Client: Which surface of the target, a hydrogenase maturation protease from Methanoculleus, does this 67-residue minibinder cover?

Target sequence: MFVGVGNRMWGDDGIGSVLLDSIKDHVRHAIDAGITPEEYTGIIKRFDPSVIVFLDAVDWGADPGRITIVEREEVSWVRMGIHKISLEILMEYLQEETGADVFIIGIQPAVVAQSSGLSPESSQAVRHCAGVILSLLDRENL

Starting binder sequence: METEKEKRKRKERKERLKKFRKLRGEVEKMMEELKEKGEPNKESAQQLDLALLFPFLFTFRDALKSS

Modelled complex:
Amino acid sequence: MFVGVGNRMWGDDGIGSVLLDSIKDHVRHAIDAGITPEEYTGIIKRFDPSVIVFLDAVDWGADPGRITIVEREEVSWVRMGIHKISLEILMEYLQEETGADVFIIGIQPAVVAQSSGLSPESSQAVRHCAGVILSLLDRENL
Amino acid sequence: METEKEKRKRKERKERLKKFRKLRGEVEKMMEELKEKGEPNKESAQQLDLALLFPFLFTFRDALKSS
Repeated sequence: MFVGVGNRMWGDDGIGSVLLDSIKDHVRHAIDAGITPEEYTGIIKRFDPSVIVFLDAVDWGADPGRITIVEREEVSWVRMGIHKISLEILMEYLQEETGADVFIIGIQPAVVAQSSGLSPESSQAVRHCAGVILSLLDRENL
Repeated sequence: METEKEKRKRKERKERLKKFRKLRGEVEKMMEELKEKGEPNKESAQQLDLALLFPFLFTFRDALKSS
């Protein structure tokens, strides 16, 4: 299942939410959690997922638009805007409660400021991520 | 008490995680080799990002489709 996290009104902090929008109608389970992913734990647990993938902006010191996978045990080694602490705790809680593997698909942000959308680097990375996700997981494939 | 179905699913998740971590290690090794030859250009960095993302999603695709 996919869970988008971020603030659409703060430039590249909207990466996770915009990426979720691109896939949500084409994958089995997707949640647009915005800035309050902890409010969705009850819904997530009812789905009994085997894998939970968060979509978020992740600052690991790379060039803007770089894409990475963050395992639950690695969250303390990266920066994730203003929501890092709550997401780290949430990921531990969800793994304990569901037994699911929990990951983040992270994109390195360029600009995190009040603005009207994603930077060019972030938009391109979102399109690439969405393209791969849909190529493998789109319900209309096969 | 864990059922046989739950035990089988837990083993399958552990096997998928082990496979992913092995593939991730190979990609990270390639990235380190590129850094030793100089910083990867924009195209090489993007190819390595996709080289990580695609195997990740492929490894977990059945779990992501079913739940």

Consultant: Its two helices lie across a largely hydrophobic patch of target strands and an adjoining helix, with charged residues along the rim. All structures and binding effects here come from prediction, and none from measurement. Each step is compared with the parent, the best design so far. Substitutions are in the binder, and the residues they contact are the target's.

Client: Take Arg24Val + Leu57Tyr + Arg61Lys first.

Consultant: Arg24 hydrogen-bonds to the Ile69 backbone and pairs with Glu71 and Glu74. Leu57 rests against Phe2, Val132 and Ile133, while Arg61 grazes Leu137. The variant ranks far worse, with no dependable placement on the target. Valine cannot form salt bridges and tyrosine may crowd the hydrophobic patch, but either could be responsible.

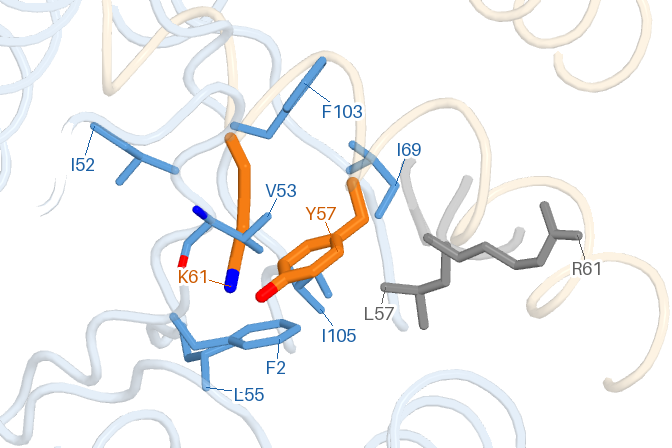
Leu57Tyr + Arg61Lys overlaid on the parent's pose near target Phe2, Phe103 and Ile105, with old side chains gray, new ones orange and target residues blue. Each close-up shows one of several predicted models, with close polar atoms joined by dashes; a bond that most other predictions lack is treated as absent in the text.

Client: What about Phe20Trp + Ser67Asn?

Consultant: Phe20 lies against Ile69, Glu71 and Phe103. Ser67 touches Pro49 and bonds through its backbone to His29. Predicted affinity rises sharply, making this the parent. Trp20 keeps Ile69 and Phe103 and hydrogen-bonds to Glu71, while Asn67 bonds to the backbone of Phe47 and Asp48. Either may help, since tryptophan adds a donor to a broad ring and asparagine's amide suits exposed backbone.

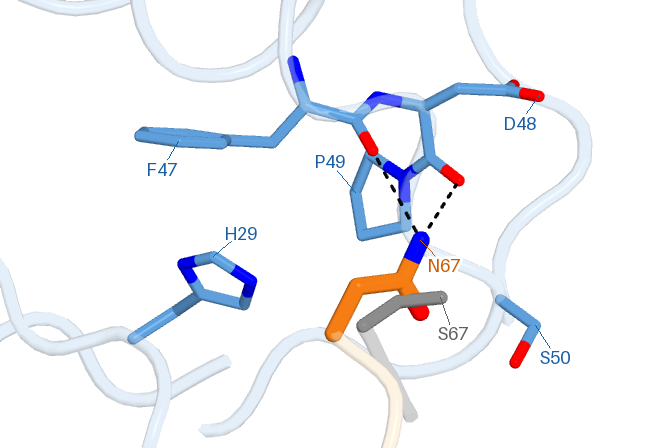
Ser67Asn near target His29, Phe47 and Asp48.

Client: And Arg13Asn + Gln46Lys + Ala63Ile?

Consultant: Arg13 bonds to the Gly99 backbone, Gln46 brushes Gln124 and His128, and Ala63 touches Val51. The combination ranks worse. Lys46 bonds to Gln124 and Ile63 adds Ser50, but the short Asn13 loses Gly99. Binder Leu64 also leaves Met1 and Val51, so the losses may outweigh the gains.

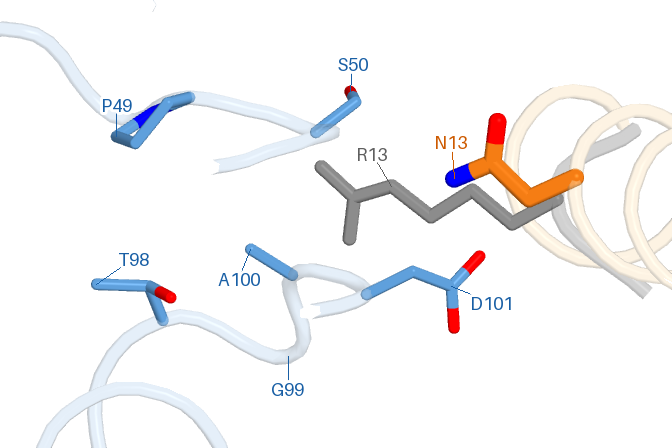
Arg13Asn near target Ser50, Gly99 and Asp101.

Client: How does Ala63Pro + Lys65Met fare?

Consultant: Ala63 sits on Val51, and Lys65 on Leu137. The pair is predicted to be deleterious. Pro63 keeps Val51, while Met65 adds Leu142 and a bond from its backbone to Arg28. Proline lacks the amide hydrogen a helix needs, so distortion might explain why binder Leu57 loses Phe2.

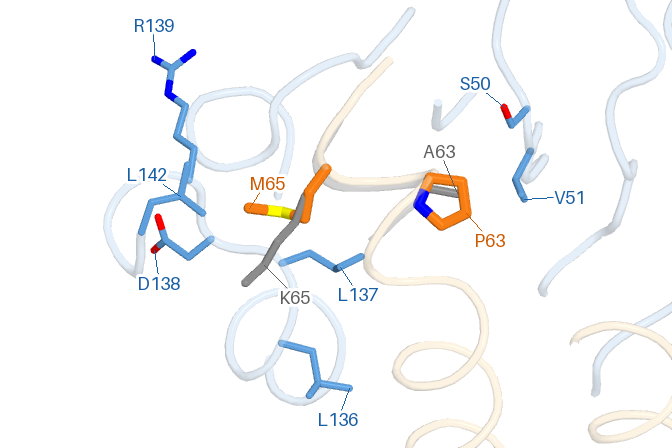
Ala63Pro + Lys65Met near target Val51, Leu137 and Leu142.

Client: What happens with Trp20Phe + Leu57Ile + Lys65Leu?

Consultant: Trp20 contacts Ile69, Phe103 and Glu71; Leu57 meets Phe2, Val132 and Ile133; Lys65 touches Leu137. Predicted affinity falls steeply. Leu65 adds Leu142, but Phe20 cannot hydrogen-bond to Glu71, and Ile57 trades Phe2 and Val132 for Leu136 and Leu137. Isoleucine branches nearer the backbone and may fit poorly, though the reversal at 20 could matter as much.

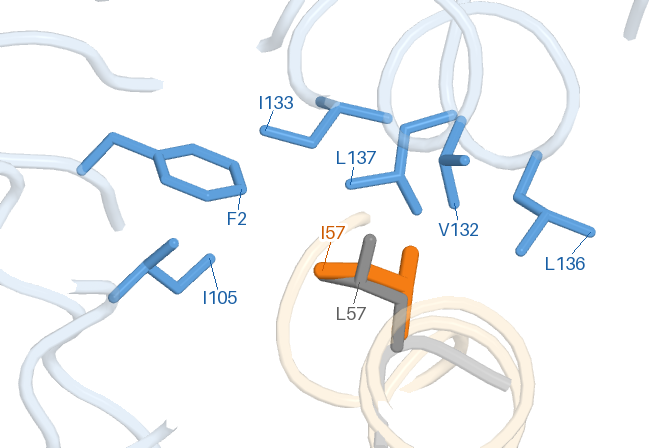
Leu57Ile near target Phe2, Val132, Ile133 and Leu136.

Client: Now Arg13Lys + Ala45Val?

Consultant: Arg13 bonds to the Gly99 backbone, and Ala45 leans on Arg66. This step is predicted to be neutral, so the parent stays. Lys13 and Val45 keep those same partners, suggesting that another long donor and a slightly larger nonpolar group are tolerated.

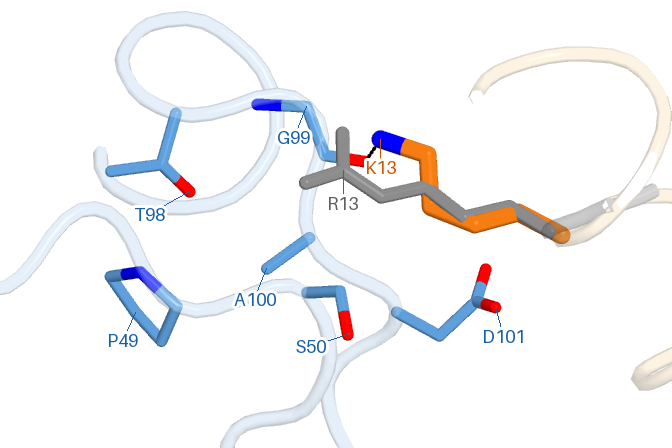
Arg13Lys near target Gly99 and Asp101.

Client: And Leu64Phe + Asn67Tyr?

Consultant: Leu64 nestles among Met1, Phe2, Val51 and Leu137, and Asn67 bonds to the backbone of Phe47 and Asp48. This ranks worse. Phe64 adds Val53, but Tyr67 gives up the hydrogen bonds and only skims the surface. Binder Leu57 also loses Phe2, perhaps displaced by the added bulk.

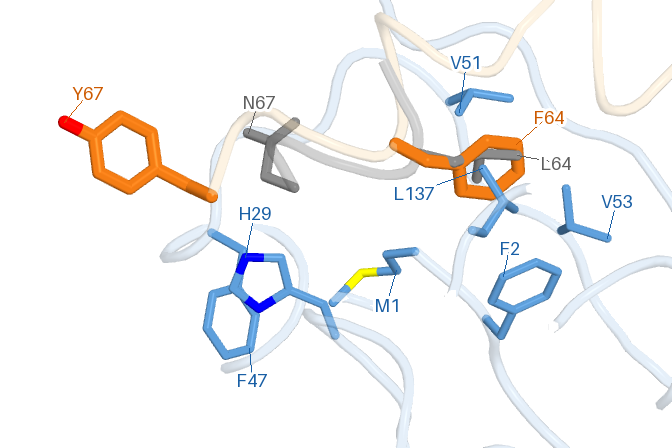
Leu64Phe + Asn67Tyr near target Met1, Phe2, Phe47 and Val53.

Client: What of Leu53Val + Phe60Gln + Lys65Leu?

Consultant: Leu53 contacts Ile105, Cys129 and Val132, Phe60 covers Val51 and Phe103, and Lys65 touches Leu137. The set is predicted to be beneficial and becomes the parent. Val53 makes only light contact, Gln60 keeps both partners, and Leu65 adds Leu142 and a bond from its backbone to Arg28. Binder Gln46 gains Ile67 and the Gly65 backbone, and Leu50 gains Val132, although Trp20 loses its Glu71 bond. Smaller side chains may let the helix settle differently. Leu65 also appeared in a much poorer variant, so it cannot be credited alone.

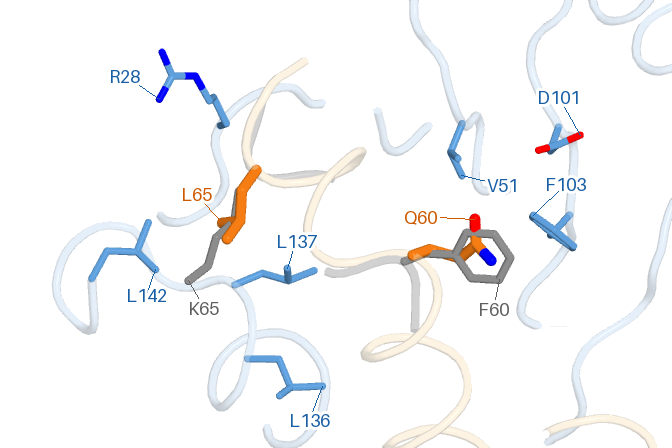
Phe60Gln + Lys65Leu near target Val51, Phe103, Leu137 and Leu142.

Client: How about Lys7Arg + Arg24Lys + Phe58Ser?

Consultant: Lys7 has no lasting partner, Arg24 bonds to the Ile69 backbone and pairs with Glu74, and Phe58 grazes Leu136. Predicted affinity falls. Positions 7 and 58 remain peripheral, while Lys24 pairs with Glu71 and Glu74 but misses the backbone. Lysine may be an imperfect replacement for arginine's broad, multi-donor tip.

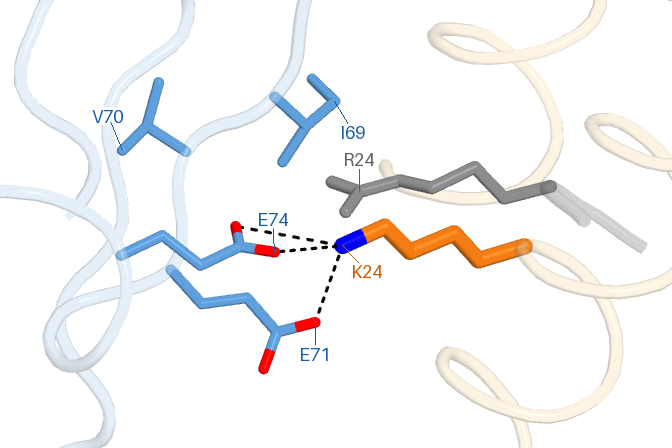
Arg24Lys near target Ile69, Glu71 and Glu74.

Client: And Arg24Lys + Met31Tyr?

Consultant: Arg24 holds Ile69 and Glu74, while Met31 just reaches Arg66. The pair ranks worse. Lys24 keeps both interactions here, so a missing backbone bond is no general explanation. Tyr31 bonds to Asp63 and lies against Arg66, but binder Leu17, Trp20 and Arg21 lose Phe103, Ile69 and Glu71, respectively. The first helix may sit less well.

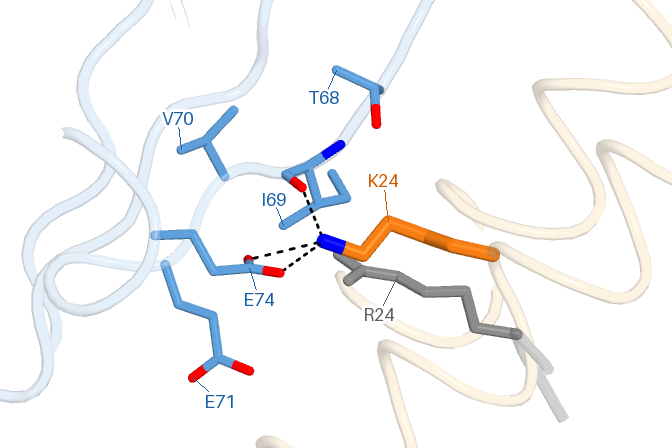
Arg24Lys beside target Thr68, Ile69 and Glu74.

Client: Suppose it is Arg24Lys + Met31Tyr + Phe54Tyr?

Consultant: The additional site, Phe54, rests on Val132 and Leu136. This too ranks worse than the parent. Tyr54 keeps those partners and the same first-helix contacts disappear, so the hydroxyl seems to offer no rescue.

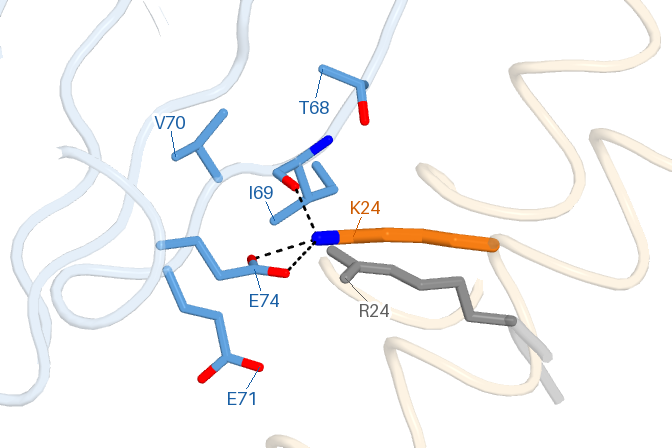
Arg24Lys with target Ile69, Val70, Glu71 and Glu74.

Client: What does Leu50Tyr + Phe54Trp + Leu64Tyr do?

Consultant: Leu50 touches Ile67, His128 and Val132; Phe54 covers Val132 and Leu136; Leu64 meets Met1, Phe2 and Leu137. The step is predicted to be deleterious. Trp54 keeps its partners and Tyr64 adds bonds to the backbone of Arg28 and His29, but Tyr50 loses Ile67. Binder Gln46 lets go of Gly65, Ile67 and His128, possibly because larger rings prop the helix away.

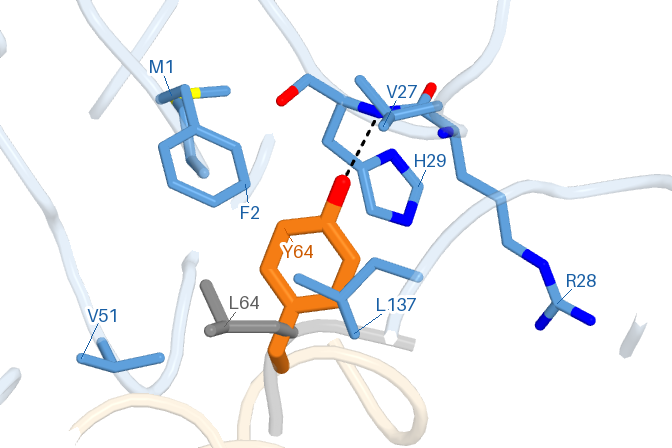
Leu64Tyr near target Met1, Phe2, Arg28 and His29.

Client: And Arg24Ala + Asp49Met?

Consultant: Arg24 engages Ile69 and Glu74, while Asp49 forms a salt bridge with Arg66 and bonds to the Ile67 backbone. Predicted affinity falls sharply, and the binder's position becomes uncertain. Both replacements are nonpolar, so the likely cause is losing charge pairing and backbone bonds along this strand.

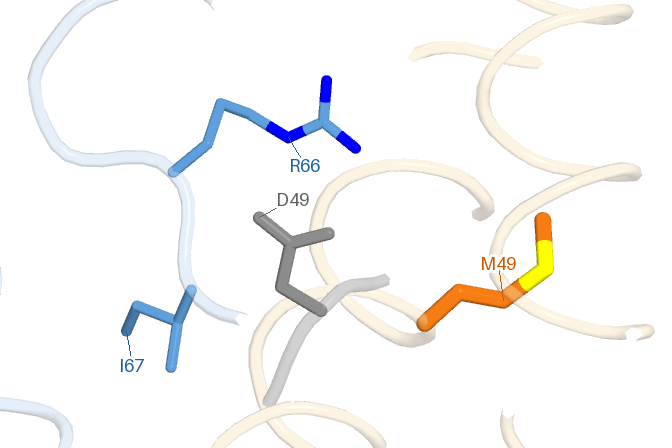
Asp49Met overlaid on the parent's pose near target Arg66 and Ile67.

Client: What about Phe54Tyr + Phe58Ser?

Consultant: Phe54 lies on Val132 and Leu136, and Phe58 brushes Leu136. The variant ranks worse, although both new residues keep those contacts. Farther away, binder Arg24 and Leu65 lose their bonds to Ile69 and Arg28. The local contacts do not explain the result.

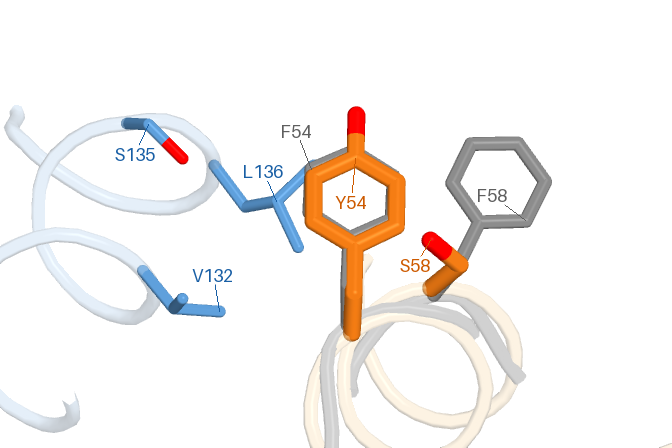
Phe54Tyr + Phe58Ser near target Val132, Ser135 and Leu136.

Client: Then Arg13Lys + Leu57Lys + Leu64His?

Consultant: In this parent, Arg13 touches Val51, Leu57 meets Val132, Ile133 and Leu136, and Leu64 contacts Met1, Phe2 and Leu137. The set is predicted to be strongly deleterious, and no reliable complex emerges. Lys13 was tolerated earlier, so suspicion falls on placing charged and polar groups against hydrophobic surface at 57 and 64.

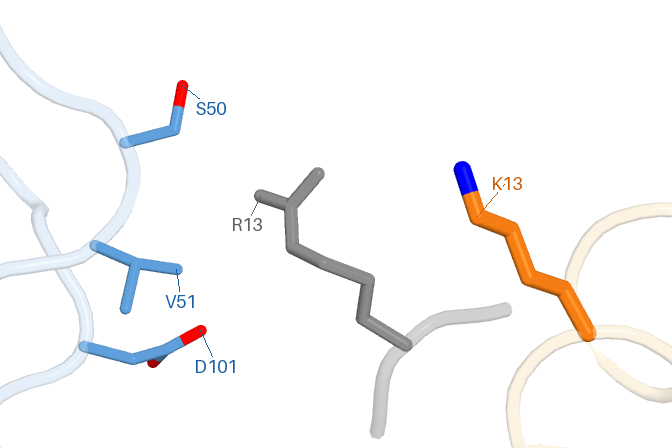
Arg13Lys overlaid on the parent's pose near target Ser50, Val51 and Asp101.

Client: And Met31Tyr + Leu57Ile + Leu64Phe?

Consultant: Met31 grazes Arg66, Leu57 lies along the target helix at Val132, Ile133 and Leu136, and Leu64 sits by Met1, Phe2 and Leu137. This ranks far worse. The binder shifts, with Ile57 moving to Ile69, Phe103 and Ile105, Phe64 losing Met1, and Tyr31 bonding to Asp63. Both variants containing Ile57 fare badly, hinting that shape matters here as well as hydrophobicity.

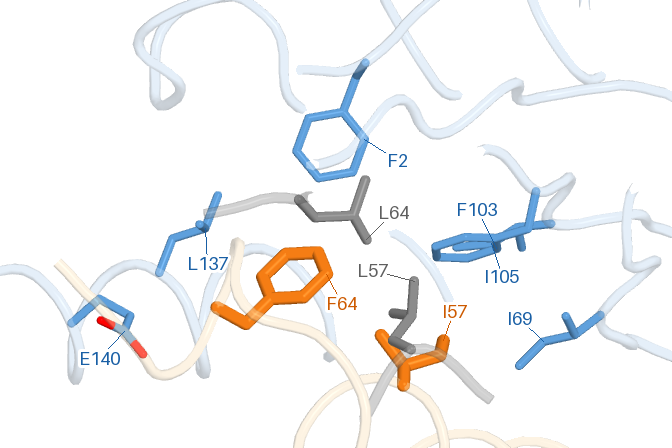
Leu57Ile + Leu64Phe near target Phe2, Ile69, Phe103 and Leu137, with the old binder overlaid on the new pose.

Client: How does Arg24Phe + Gln46Leu + Phe56Thr compare?

Consultant: Arg24 holds Ile69 and Glu74. Gln46 bonds to His128 and the Gly65 backbone while touching Ile67 and Ala125, and Phe56 covers Ile69 and Phe103. Predicted affinity falls a long way, leaving no trustworthy arrangement to inspect. Lost polar bonds and lost aromatic packing could both contribute.

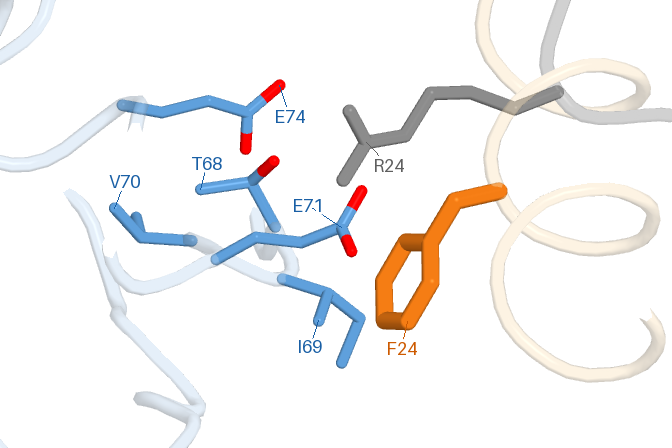
Arg24Phe overlaid on the parent's pose near target Ile69, Glu71 and Glu74.

Client: And Leu50Met + Leu57Glu + Gln60Thr?

Consultant: Leu50 contacts Ile67, His128 and Val132; Leu57 meets Val132, Ile133 and Leu136; Gln60 touches Val51 and Phe103. The combination ranks far worse, and its docking is unresolved. Burying a carboxylate at 57 is the likeliest cost, though that substitution is not isolated.

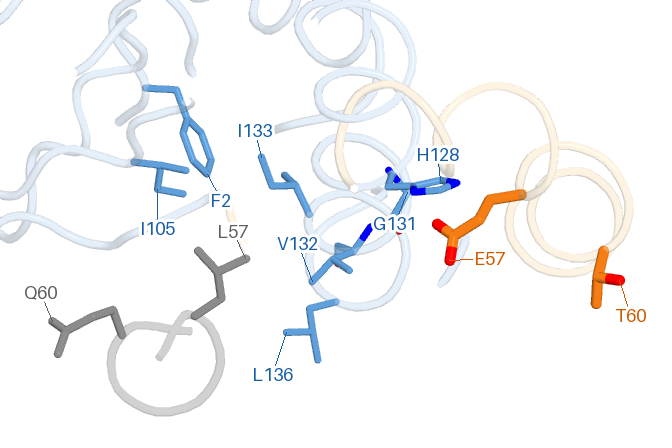
Leu57Glu + Gln60Thr overlaid on the parent's pose near target Val132, Ile133 and Leu136.

Client: Which design comes out best overall?

Consultant: The one carrying Phe20Trp + Leu53Val + Phe60Gln + Lys65Leu + Ser67Asn. It ranks far better than the start, and its interface is predicted with confidence.

Final binder sequence: METEKEKRKRKERKERLKKWRKLRGEVEKMMEELKEKGEPNKESAQQLDLALVFPFLFTQRDALLSN

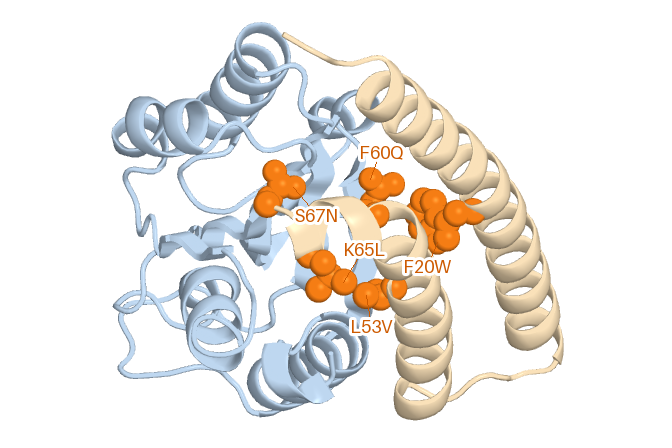
The whole final complex, with the target pale blue, the binder pale orange and side chains that differ from the start as orange spheres.

Client: So what does this target want from a binder?

Consultant: The predictions favor a closely fitted hydrophobic core with polar anchors at its rim, though grouped substitutions leave individual roles inferred. In the core, they favor binder Leu50, Phe54 and Leu57 along the target helix around Val132, and Phe56 over target Ile69 and Phe103. Binder Leu64 suits the target's Met1 and Phe2 corner, with Leu65 against Leu137 and Leu142. The best design also pairs Trp20 with Asn67, and has the smaller Val53 and Gln60.

At the rim, they favor binder Arg24 facing target Glu74, Asp49 facing Arg66, and Gln46 facing His128, each also bonding to target backbone. They argue against nonpolar replacements for those anchors, even lysine at 24, and against charge, isoleucine or tyrosine at 57. Variants with larger rings at 50, 54 or 64, or proline at 63, also rank worse, even when they gain contacts.